# Fitting a nanobody to the acids and aromatic rings of a DUF2442 protein

A surface that sets phenylalanine rings beside acidic side chains makes conflicting demands on a binder. The rings favor close nonpolar cover, while the carboxylates are costly to take out of water unless they receive hydrogen bonds or a countercharge. Our target, a DUF2442 domain-containing protein from Rubrivirga, offers such a site, and the binder is a nanobody of 120 residues.

Target sequence, possibly one domain of the protein: MALRTIVSARPAHEGVLHVRFASGEERLFDTRPFQRSDFFQRLADPGYFAQVRVEAGTVTWPEGHDFDPGTVFARGEEVGASAGRAR

Starting nanobody: QVKLQQSGGGLVQPGGSLRLSCAASESSFRIVHGGWYRQAPGNQRELVATIGSSGRARYADSVKGRFTISRDNAKNTVYLQMNNLEPGDTAVYYCNLLLLSESDDIAEYWGQGTQVTVSS

Predicted starting complex, target first:
């Protein structure tokens, strides 16, 4: 079974990550809806948000905030499926 | 409708152990993030432990080394194992789950609370 594994993540714009999976698929993952929760309010700080890294196929931040690849894939918007990447 | 059902808790002597459980009602919802909070009389609610979707756990300094948060995604349940309990751990414990619904909506839910009392 192929596992959905994140291989890179970087800030795209305020509160949104550009994520690439091992499959080569790319998604924009908007964290702002999560930021309304007590857990994720910290991600609203742009300096902290920018410290995102990939660890063990997940996106994570220094204070322990994270998102699993399944959540990122399910909620992520495809980066221009035929148009955005082909150009 | 989603409901959180807490279980566990009760009265225990110092040094004892308890395990709290917090389960989302029957559904295909996914736990994105889970946490345990506690509130003693006269105090504000404080964070005890959190667990992320990847299983990364965080703890308040006062419980590190004694408490363990865990999750079982198949059962949509989050647990708090509490060892070497102290009188200062006496509080009502609340679970907090951030759930992703089948329609990709994100919603935050709170459990009803369970009393933990540590006394000789």
């Amino acid at each position: 079974m192929a596992l959905r594994t994140i291989v890179s993540a970087r800030p795209a714009h305020e509160g949104v990550l550009h994520v690439r999976f091992a499959s080569g698929e790319e998604r924009l993952f908007d964290t702002r809806p999560f930021q309304r929760s007590d857990f994720f309010q910290r991600l609203a700080d742009p300096g902290y948000f920018a410290q995102v890294r990939v660890e063990a196929g997940t996106v994570t931040w220094p204070e322990g905030h994270d998102f699993d690849p399944g959540t990122v894939f399910a909620r992520g918007e495809e980066v221009g499926a035929s148009a955005g990447r082909a150009r | 409708q989603v409901k959180l059902q807490q279980s566990g808790g009760g009265l225990v002597q110092p040094g004892g152990s308890l395990r709290l459980s917090c389960a989302a009602s029957e559904s295909s919802f996914r736990i994105v993030h889970g946490g345990w909070y506690r509130q003693a009389p006269g105090n504000q609610r404080e964070l005890v432990a959190t667990i992320g979707s990847s299983g990364r756990a965080r703890y308040a300094d006062s419980v590190k080394g004694r408490f363990t948060i865990s999750r079982d995604n198949a059962k949509n349940t989050v647990y708090l194992q509490m060892n070497n309990l102290e009188p200062g751990d006496t509080a009502v414990y609340y679970c907090n789950l951030l759930l992703l619904s089948e329609s990709d909506d994100i919603a935050e839910y709170w459990g009803q609370g369970t009393q933990v009392t540590v006394s000789s």

Numbering runs sequentially along each chain and follows no antibody scheme. All the effects described here come from computer-predicted structures, evaluated at the interface, and none is measured.

At the start, the binder's CDR1 loop lies against target Phe34, Phe39 and Phe40 and reaches Asp68. CDR2 meets the target's strands around Glu55 and Asp66, and CDR3 stretches from target Ser37 to the helical Arg75. In each round, a script swaps binder residues in the baseline, meaning the best design so far.

## Round 1: R30T and H33I

These CDR1 swaps together are expected to hurt. In the baseline, binder Arg30 forms a salt bridge with target Asp68 and a hydrogen bond with Thr71, while binder His33 rests on target Phe39 and Phe40. Threonine gives up charge and reach, and isoleucine replaces a flat ring with a branched chain. The variant has no reliable pose, so neither swap can be singled out. The baseline stays.

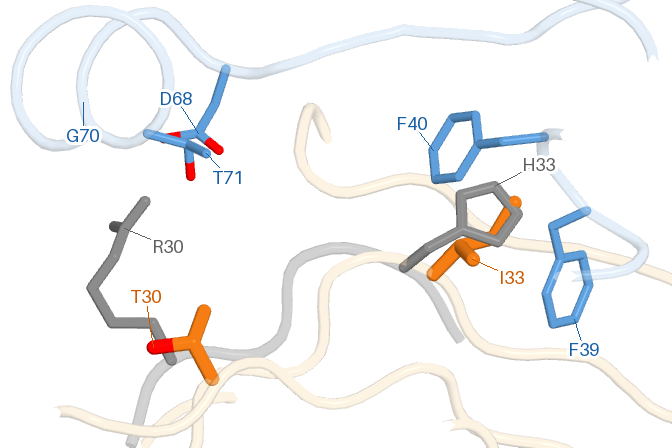
H33I and R30T near target Phe39, Phe40, Asp68 and Thr71, with old side chains gray, new ones orange and target residues blue. The close-ups each come from a single predicted structure, whose polar contacts are dashed; the description keeps to bonds found in a majority of the models.

## Round 2: S53N and L100V

The pair underperforms in silico and is dropped. Binder Ser53 in CDR2 hydrogen-bonds to target Asp66 and Asp68, and binder Leu100 in CDR3 leans on target Arg75. One side chain grows and the other shrinks, but the model cannot place the variant confidently, leaving the cause open.

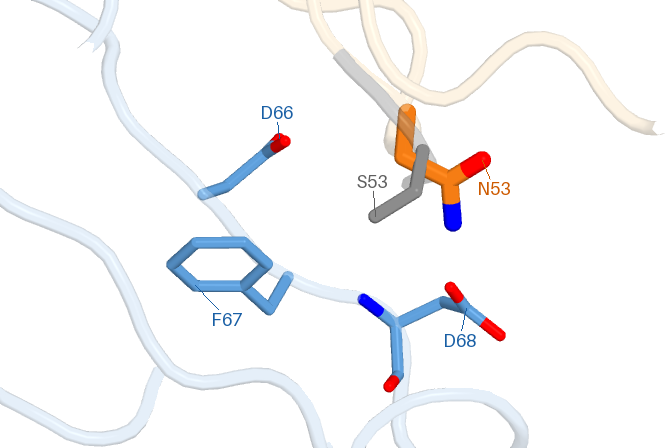
S53N beside target Asp66, Phe67 and Asp68.

## Round 3: S53R

Alone, S53R is computed to be unfavorable and is set aside. A positive charge near target Asp66 and Asp68 sounds attractive, yet no dependable pose emerges. Arginine may be too long to reproduce the serine's close-range hydrogen bonds.

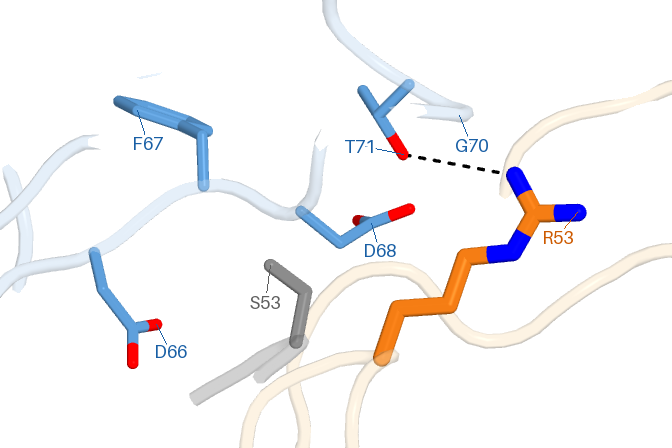
S53R with target Asp66, Phe67, Asp68 and Thr71.

## Round 4: R58K and D104K

This combination outperforms the baseline in silico and replaces it. In CDR2, binder Lys58 keeps the arginine's hydrogen bond to the backbone of target Glu63, though it loses touch with Gly64. In CDR3, binder Lys104 retains a main-chain bond to target Arg75 and adds a hydrogen bond to the backbone of Ala74.

Lysine can donate to a carbonyl where aspartate cannot, which plausibly suits this helix, although the swaps are not tested separately. Elsewhere, binder Val32 gains contact with target Phe40, and binder Arg30 trades its hydrogen bond to target Thr71 for packing against Gly70 and Thr71.

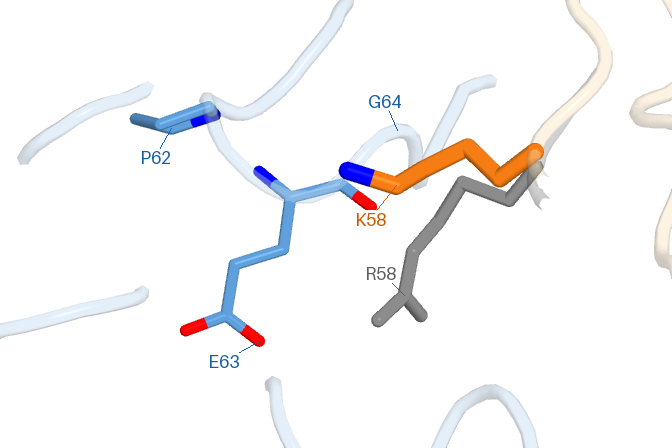
R58K next to target Pro62, Glu63 and Gly64.

## Round 5: S53R, L98F and E108D

The calculation disfavors this trio, and the baseline holds. Binder Arg53 now forms a salt bridge with target Asp68, but the serine's bond to that residue's backbone disappears, as does binder Arg30's salt bridge to it. In CDR3, Phe98 covers target Phe34 where leucine covered Phe40, and binder Asp108 pairs with target Arg36. New charge pairs need not pay when established contacts are displaced.

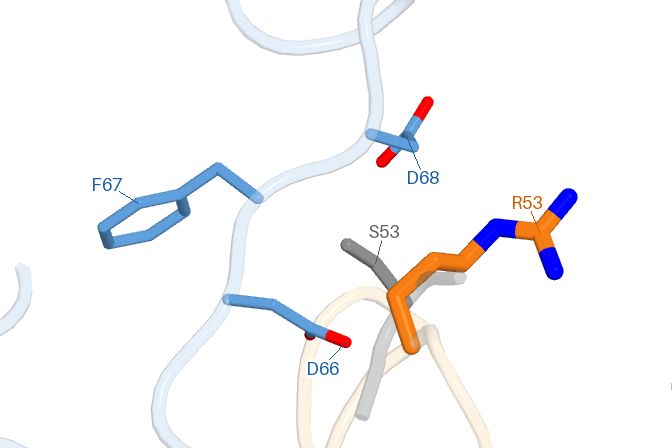
S53R alongside target Asp66, Phe67 and Asp68.

## Round 6: R30K and G55R

Together these swaps are predicted to be harmless, with no real gain, so the baseline is unchanged. Binder Lys30 preserves the salt bridge to target Asp68 and hydrogen-bonds to Thr71 in place of the arginine's packing. Binder Arg55, replacing a CDR2 glycine that grazed target Asp66, finds no lasting partner. One long cation appears able to stand in for another at position 30.

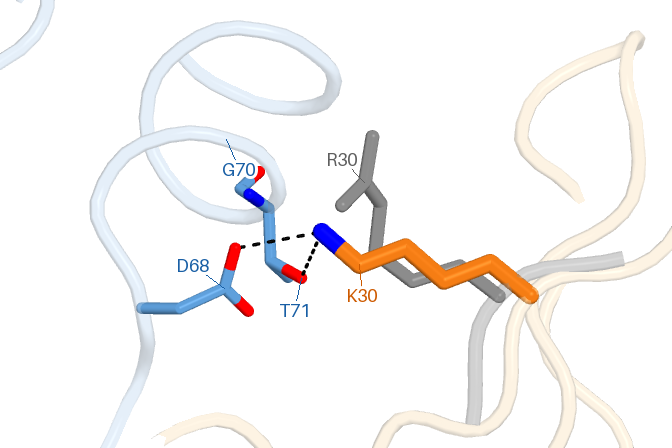
R30K near target Asp68, Gly70 and Thr71.

## Round 7: K58S and L100T

These swaps are expected to hurt and are not kept. Binder Ser58 loses the lysine's hold on target Glu63. Binder Thr100 only brushes target Thr71 and Arg75, whereas the baseline leucine sits against Thr71. Both replacements are shorter, so lost reach is a reasonable reading, though either could be responsible.

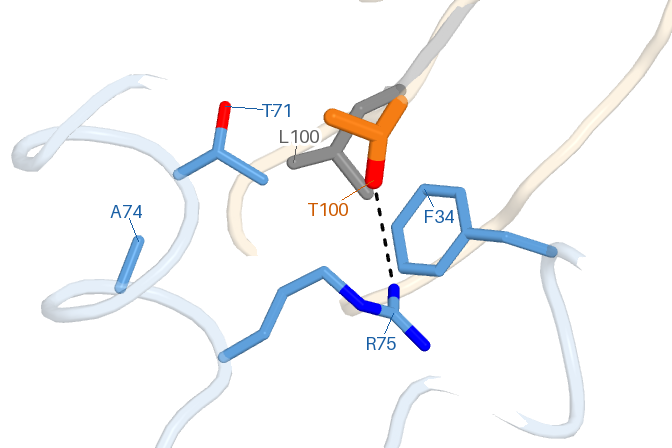
L100T among target Phe34, Thr71, Ala74 and Arg75.

## Round 8: I106L

I106L is predicted to be harmful, and isoleucine stays. Binder Leu106 still covers target Pro33 and Phe34 but no longer meets Arg75, and farther away binder Lys58 loses its bond to the backbone of target Glu63. Because the two side chains are isomers, shape is the likely issue: branching next to the backbone may seat this part of CDR3 better.

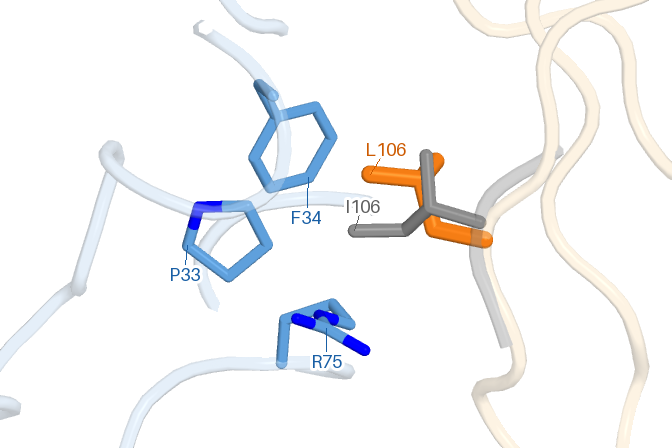
I106L against target Pro33, Phe34 and Arg75.

## Round 9: R30Y, S54R and L100Q

This set underperforms badly in silico and is discarded. It removes the charge that binder Arg30 offers target Asp68, enlarges the CDR2 serine that bonds to target Asp66, and puts an amide where binder Leu100 touches target Thr71. With no trustworthy pose, the damage cannot be apportioned.

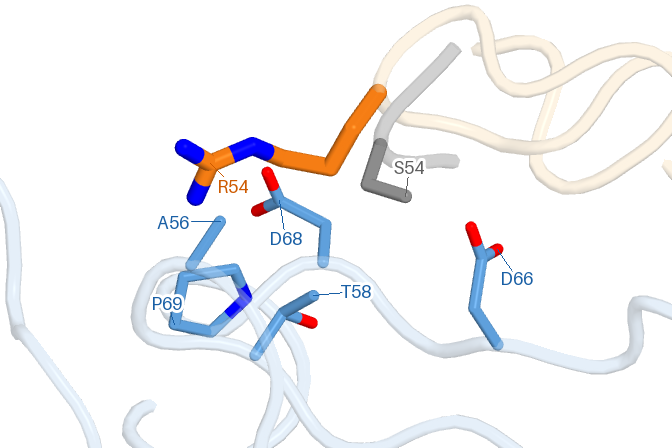
S54R with target Thr58, Asp66 and Asp68.

## Round 10: G52S

The calculation favors G52S, which joins the baseline. The CDR2 glycine scarcely reaches target Asp66, while binder Ser52 hydrogen-bonds to it. A small hydroxyl can satisfy a carboxylate with little added bulk. That bond probably accounts for the gain, despite some lost packing between binder Ser54 and target Thr58, and between binder Lys58 and target Glu63.

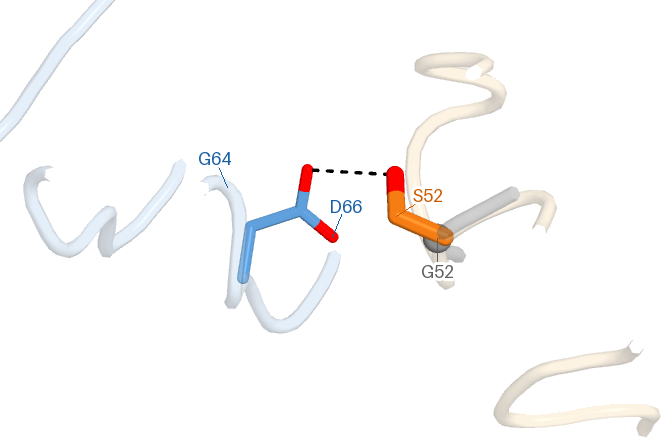
G52S beside target Gly64 and Asp66.

## Round 11: S53N

On this baseline, S53N is computed to be favorable and is carried forward. Binder Asn53 keeps the main-chain bond to target Asp66 and the bond to the backbone of Asp68. It gives up the serine's bond to the Asp68 side chain but reaches target Thr71, perhaps because the amide extends just far enough to link loop and helix. In round 2 the same swap came with L100V and a different background, so that result was no verdict on asparagine alone.

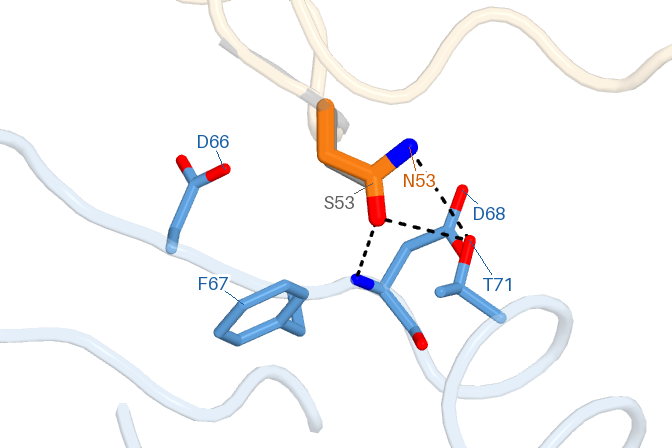
S53N with target Asp66, Phe67, Asp68 and Thr71.

## Round 12: F29Y and L100M

The pair is predicted to be very harmful and is rejected. Binder position 29, in CDR1, has no persistent target contact with either ring. Binder Met100 only skims target Ala74 and Arg75, where leucine rested on Arg75. Binder Arg30 and Val32 also lose contact with target Gly70 and Phe67, respectively. These modest changes do not fully explain so large a drop.

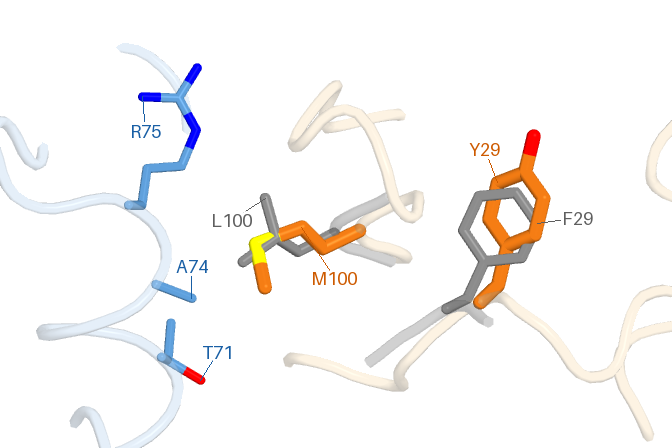
L100M and F29Y, shown with target Thr71, Ala74 and Arg75.

## Round 13: L100M, K104L and I106P

These CDR3 swaps are computed to be unfavorable, leaving the baseline in place. Binder Met100 now nestles against target Phe34, Thr71 and Arg75, and binder Pro106 still covers target Pro33 and Phe34. Binder Leu104, however, keeps only the main-chain bond to target Arg75, losing the lysine's packing and its bond to Ala74. That loss may matter, as may proline's constraint on the loop.

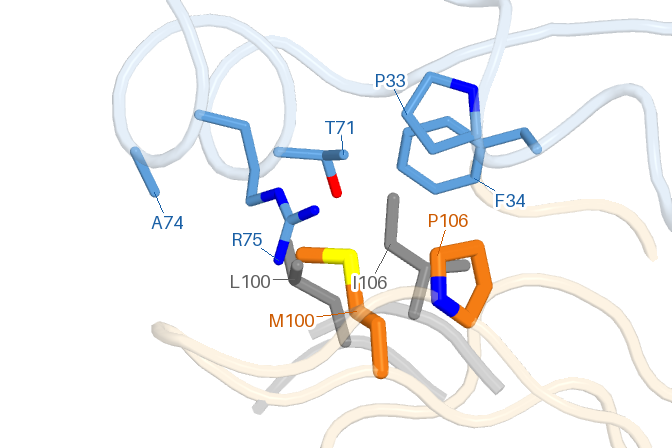
I106P and L100M near target Pro33, Phe34, Thr71 and Arg75.

## Round 14: F29Y, H33A and I106V

This trio is expected to help and becomes the baseline. Binder Tyr29 stays off the interface, while the smaller Ala33 and Val106 preserve their predecessors' contacts, with target Phe39 and with Pro33 and Phe34 respectively. Valine also retains isoleucine's early branch.

The gains lie elsewhere: binder Asn96 meets target Phe39, and binder Asn53 adds packing against target Asp66 and a hydrogen bond to Asp68. Less bulk may let the surfaces settle closer, but no single swap can take the credit.

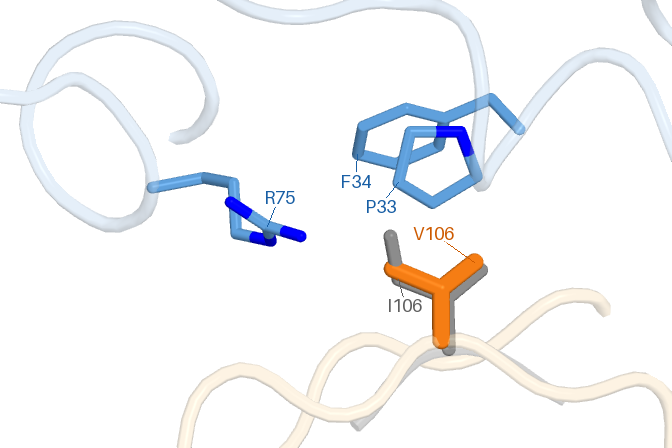
I106V facing target Pro33, Phe34 and Arg75.

## Round 15: V32L and N53S

The calculation strongly disfavors these swaps, and neither is kept. Binder Val32 touches target Phe34, Phe40 and Phe67, whereas leucine keeps Phe34 and turns to Thr71. Binder Ser53 still bonds to target Asp66 and the backbone of Asp68, but loses the amide's packing and its link to Thr71. Aromatic and polar contacts thus deteriorate together.

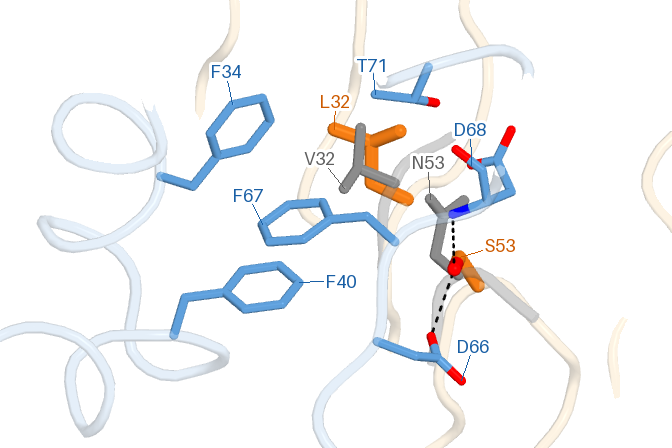
N53S and V32L among target Phe34, Phe40, Asp66, Phe67, Asp68 and Thr71.

## Round 16: V32I and S52P

This pair falls far behind, underperforming the baseline in silico, and is dropped. Binder Ile32 keeps the valine's aromatic partners and adds target Thr71. Binder Pro52 touches target Asp66 but cannot donate the serine's hydrogen bond, and it restricts the CDR2 backbone. Given round 10, proline is the likelier cause, although crowding by isoleucine remains possible.

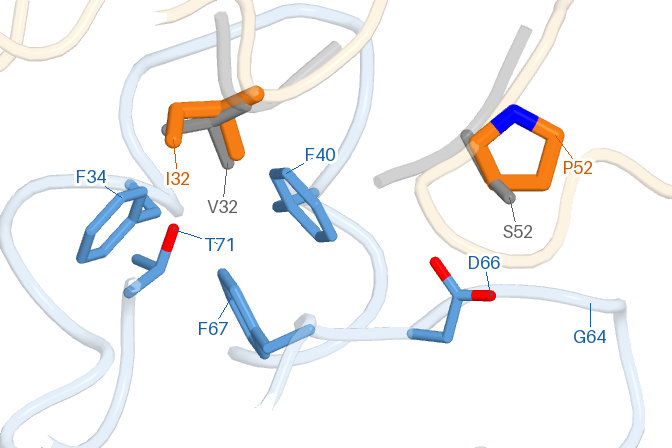
V32I and S52P with target Phe34, Phe40, Asp66 and Phe67.

## Round 17: R56Y

R56Y is expected to hurt severely, so arginine remains. In CDR2, binder Arg56 forms salt bridges with target Glu55 and Asp66, while tyrosine merely lies against Glu63 and Gly64. A new hydrogen bond from binder Tyr37 to target Asp38 does not make up the difference. As a lone swap, this is good evidence that the predicted binding depends on a cation between these acids.

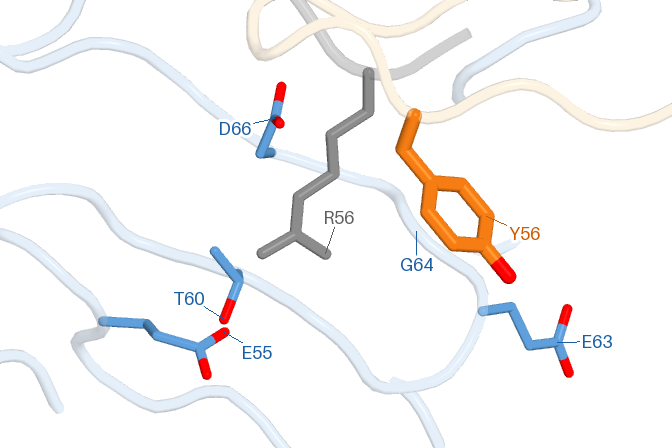
R56Y near target Glu55, Glu63, Gly64 and Asp66.

## Round 18: R30F, N53G and L98F

The combination is computed to be highly unfavorable and is discarded. Binder Phe30 loses the arginine's contact with target Gly70 and Thr71, and binder Gly53 retains only the main-chain bond to target Asp66. Binder Phe98 leaves target Phe39 and Phe40 for Phe34, much as in round 5. With losses in every CDR, no swap can be blamed alone.

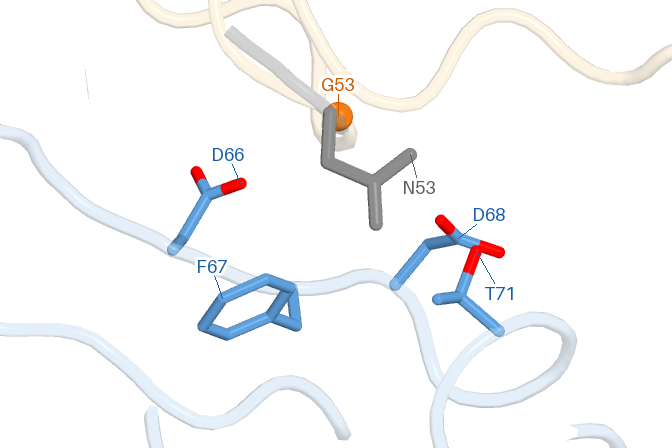
N53G beside target Asp66, Phe67, Asp68 and Thr71.

## Round 19: A33R and E108R

These swaps are predicted to be strongly harmful, and the baseline stands. Binder Arg33 still touches target Phe39. Binder Arg108 hardly reaches that ring and loses the glutamate's contact with target Ser37 and its bond to the backbone of Asp38. The whole pose shifts, suggesting that one or both arginines are hard to accommodate despite the nearby acid.

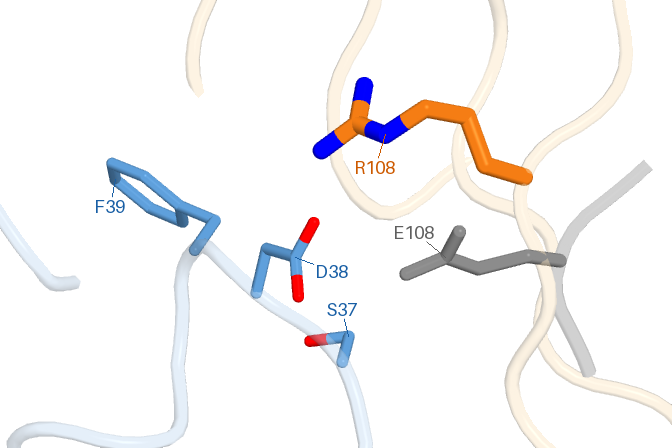
E108R with target Ser37, Asp38 and Phe39.

## The resulting design

The best design comes from round 14 and carries F29Y, H33A, G52S, S53N, R58K, D104K and I106V. It far outperforms the starting nanobody in silico, and its interface is predicted with confidence.

Its sequence: QVKLQQSGGGLVQPGGSLRLSCAASESSYRIVAGGWYRQAPGNQRELVATISNSGRAKYADSVKGRFTISRDNAKNTVYLQMNNLEPGDTAVYYCNLLLLSESKDVAEYWGQGTQVTVSS

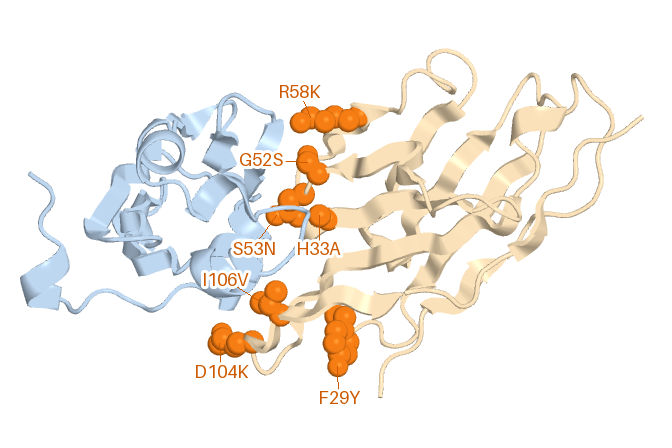
The whole final complex, with the target pale blue, the binder pale orange and side chains that differ from the start as orange spheres.

## What this target wants

The clearest predicted preferences lie in CDR2, where single swaps isolate them. Binder position 52 favors a small donor for target Asp66, which binder Ser54 also engages. Position 53 favors an amide spanning target Asp68 and Thr71, and position 56 an arginine between target Glu55 and Asp66.

Over the target's aromatic patch, the predictions favor compact aliphatic side chains. Binder Val32 covers target Phe34, Phe40 and Phe67, binder Ala33 and Leu98 meet target Phe39, and binder Val106 lies on target Pro33 and Phe34.

At the edges, the favored designs keep long side chains: binder Arg30 against target Gly70 and Thr71, binder Lys58 at target Glu63, binder Leu100 and Lys104 around target Arg75, and binder Glu108 by target Ser37 and Asp38. These preferences rest on combined swaps and are less certain.

The predictions argue against arginine at binder position 53, tyrosine at 56 and leucine at 106, and more tentatively against proline at 52, phenylalanine at 98 or shorter side chains at 58 and 100. Although the site is acidic, they favor positive charge only where it reaches a partner without displacing existing contacts.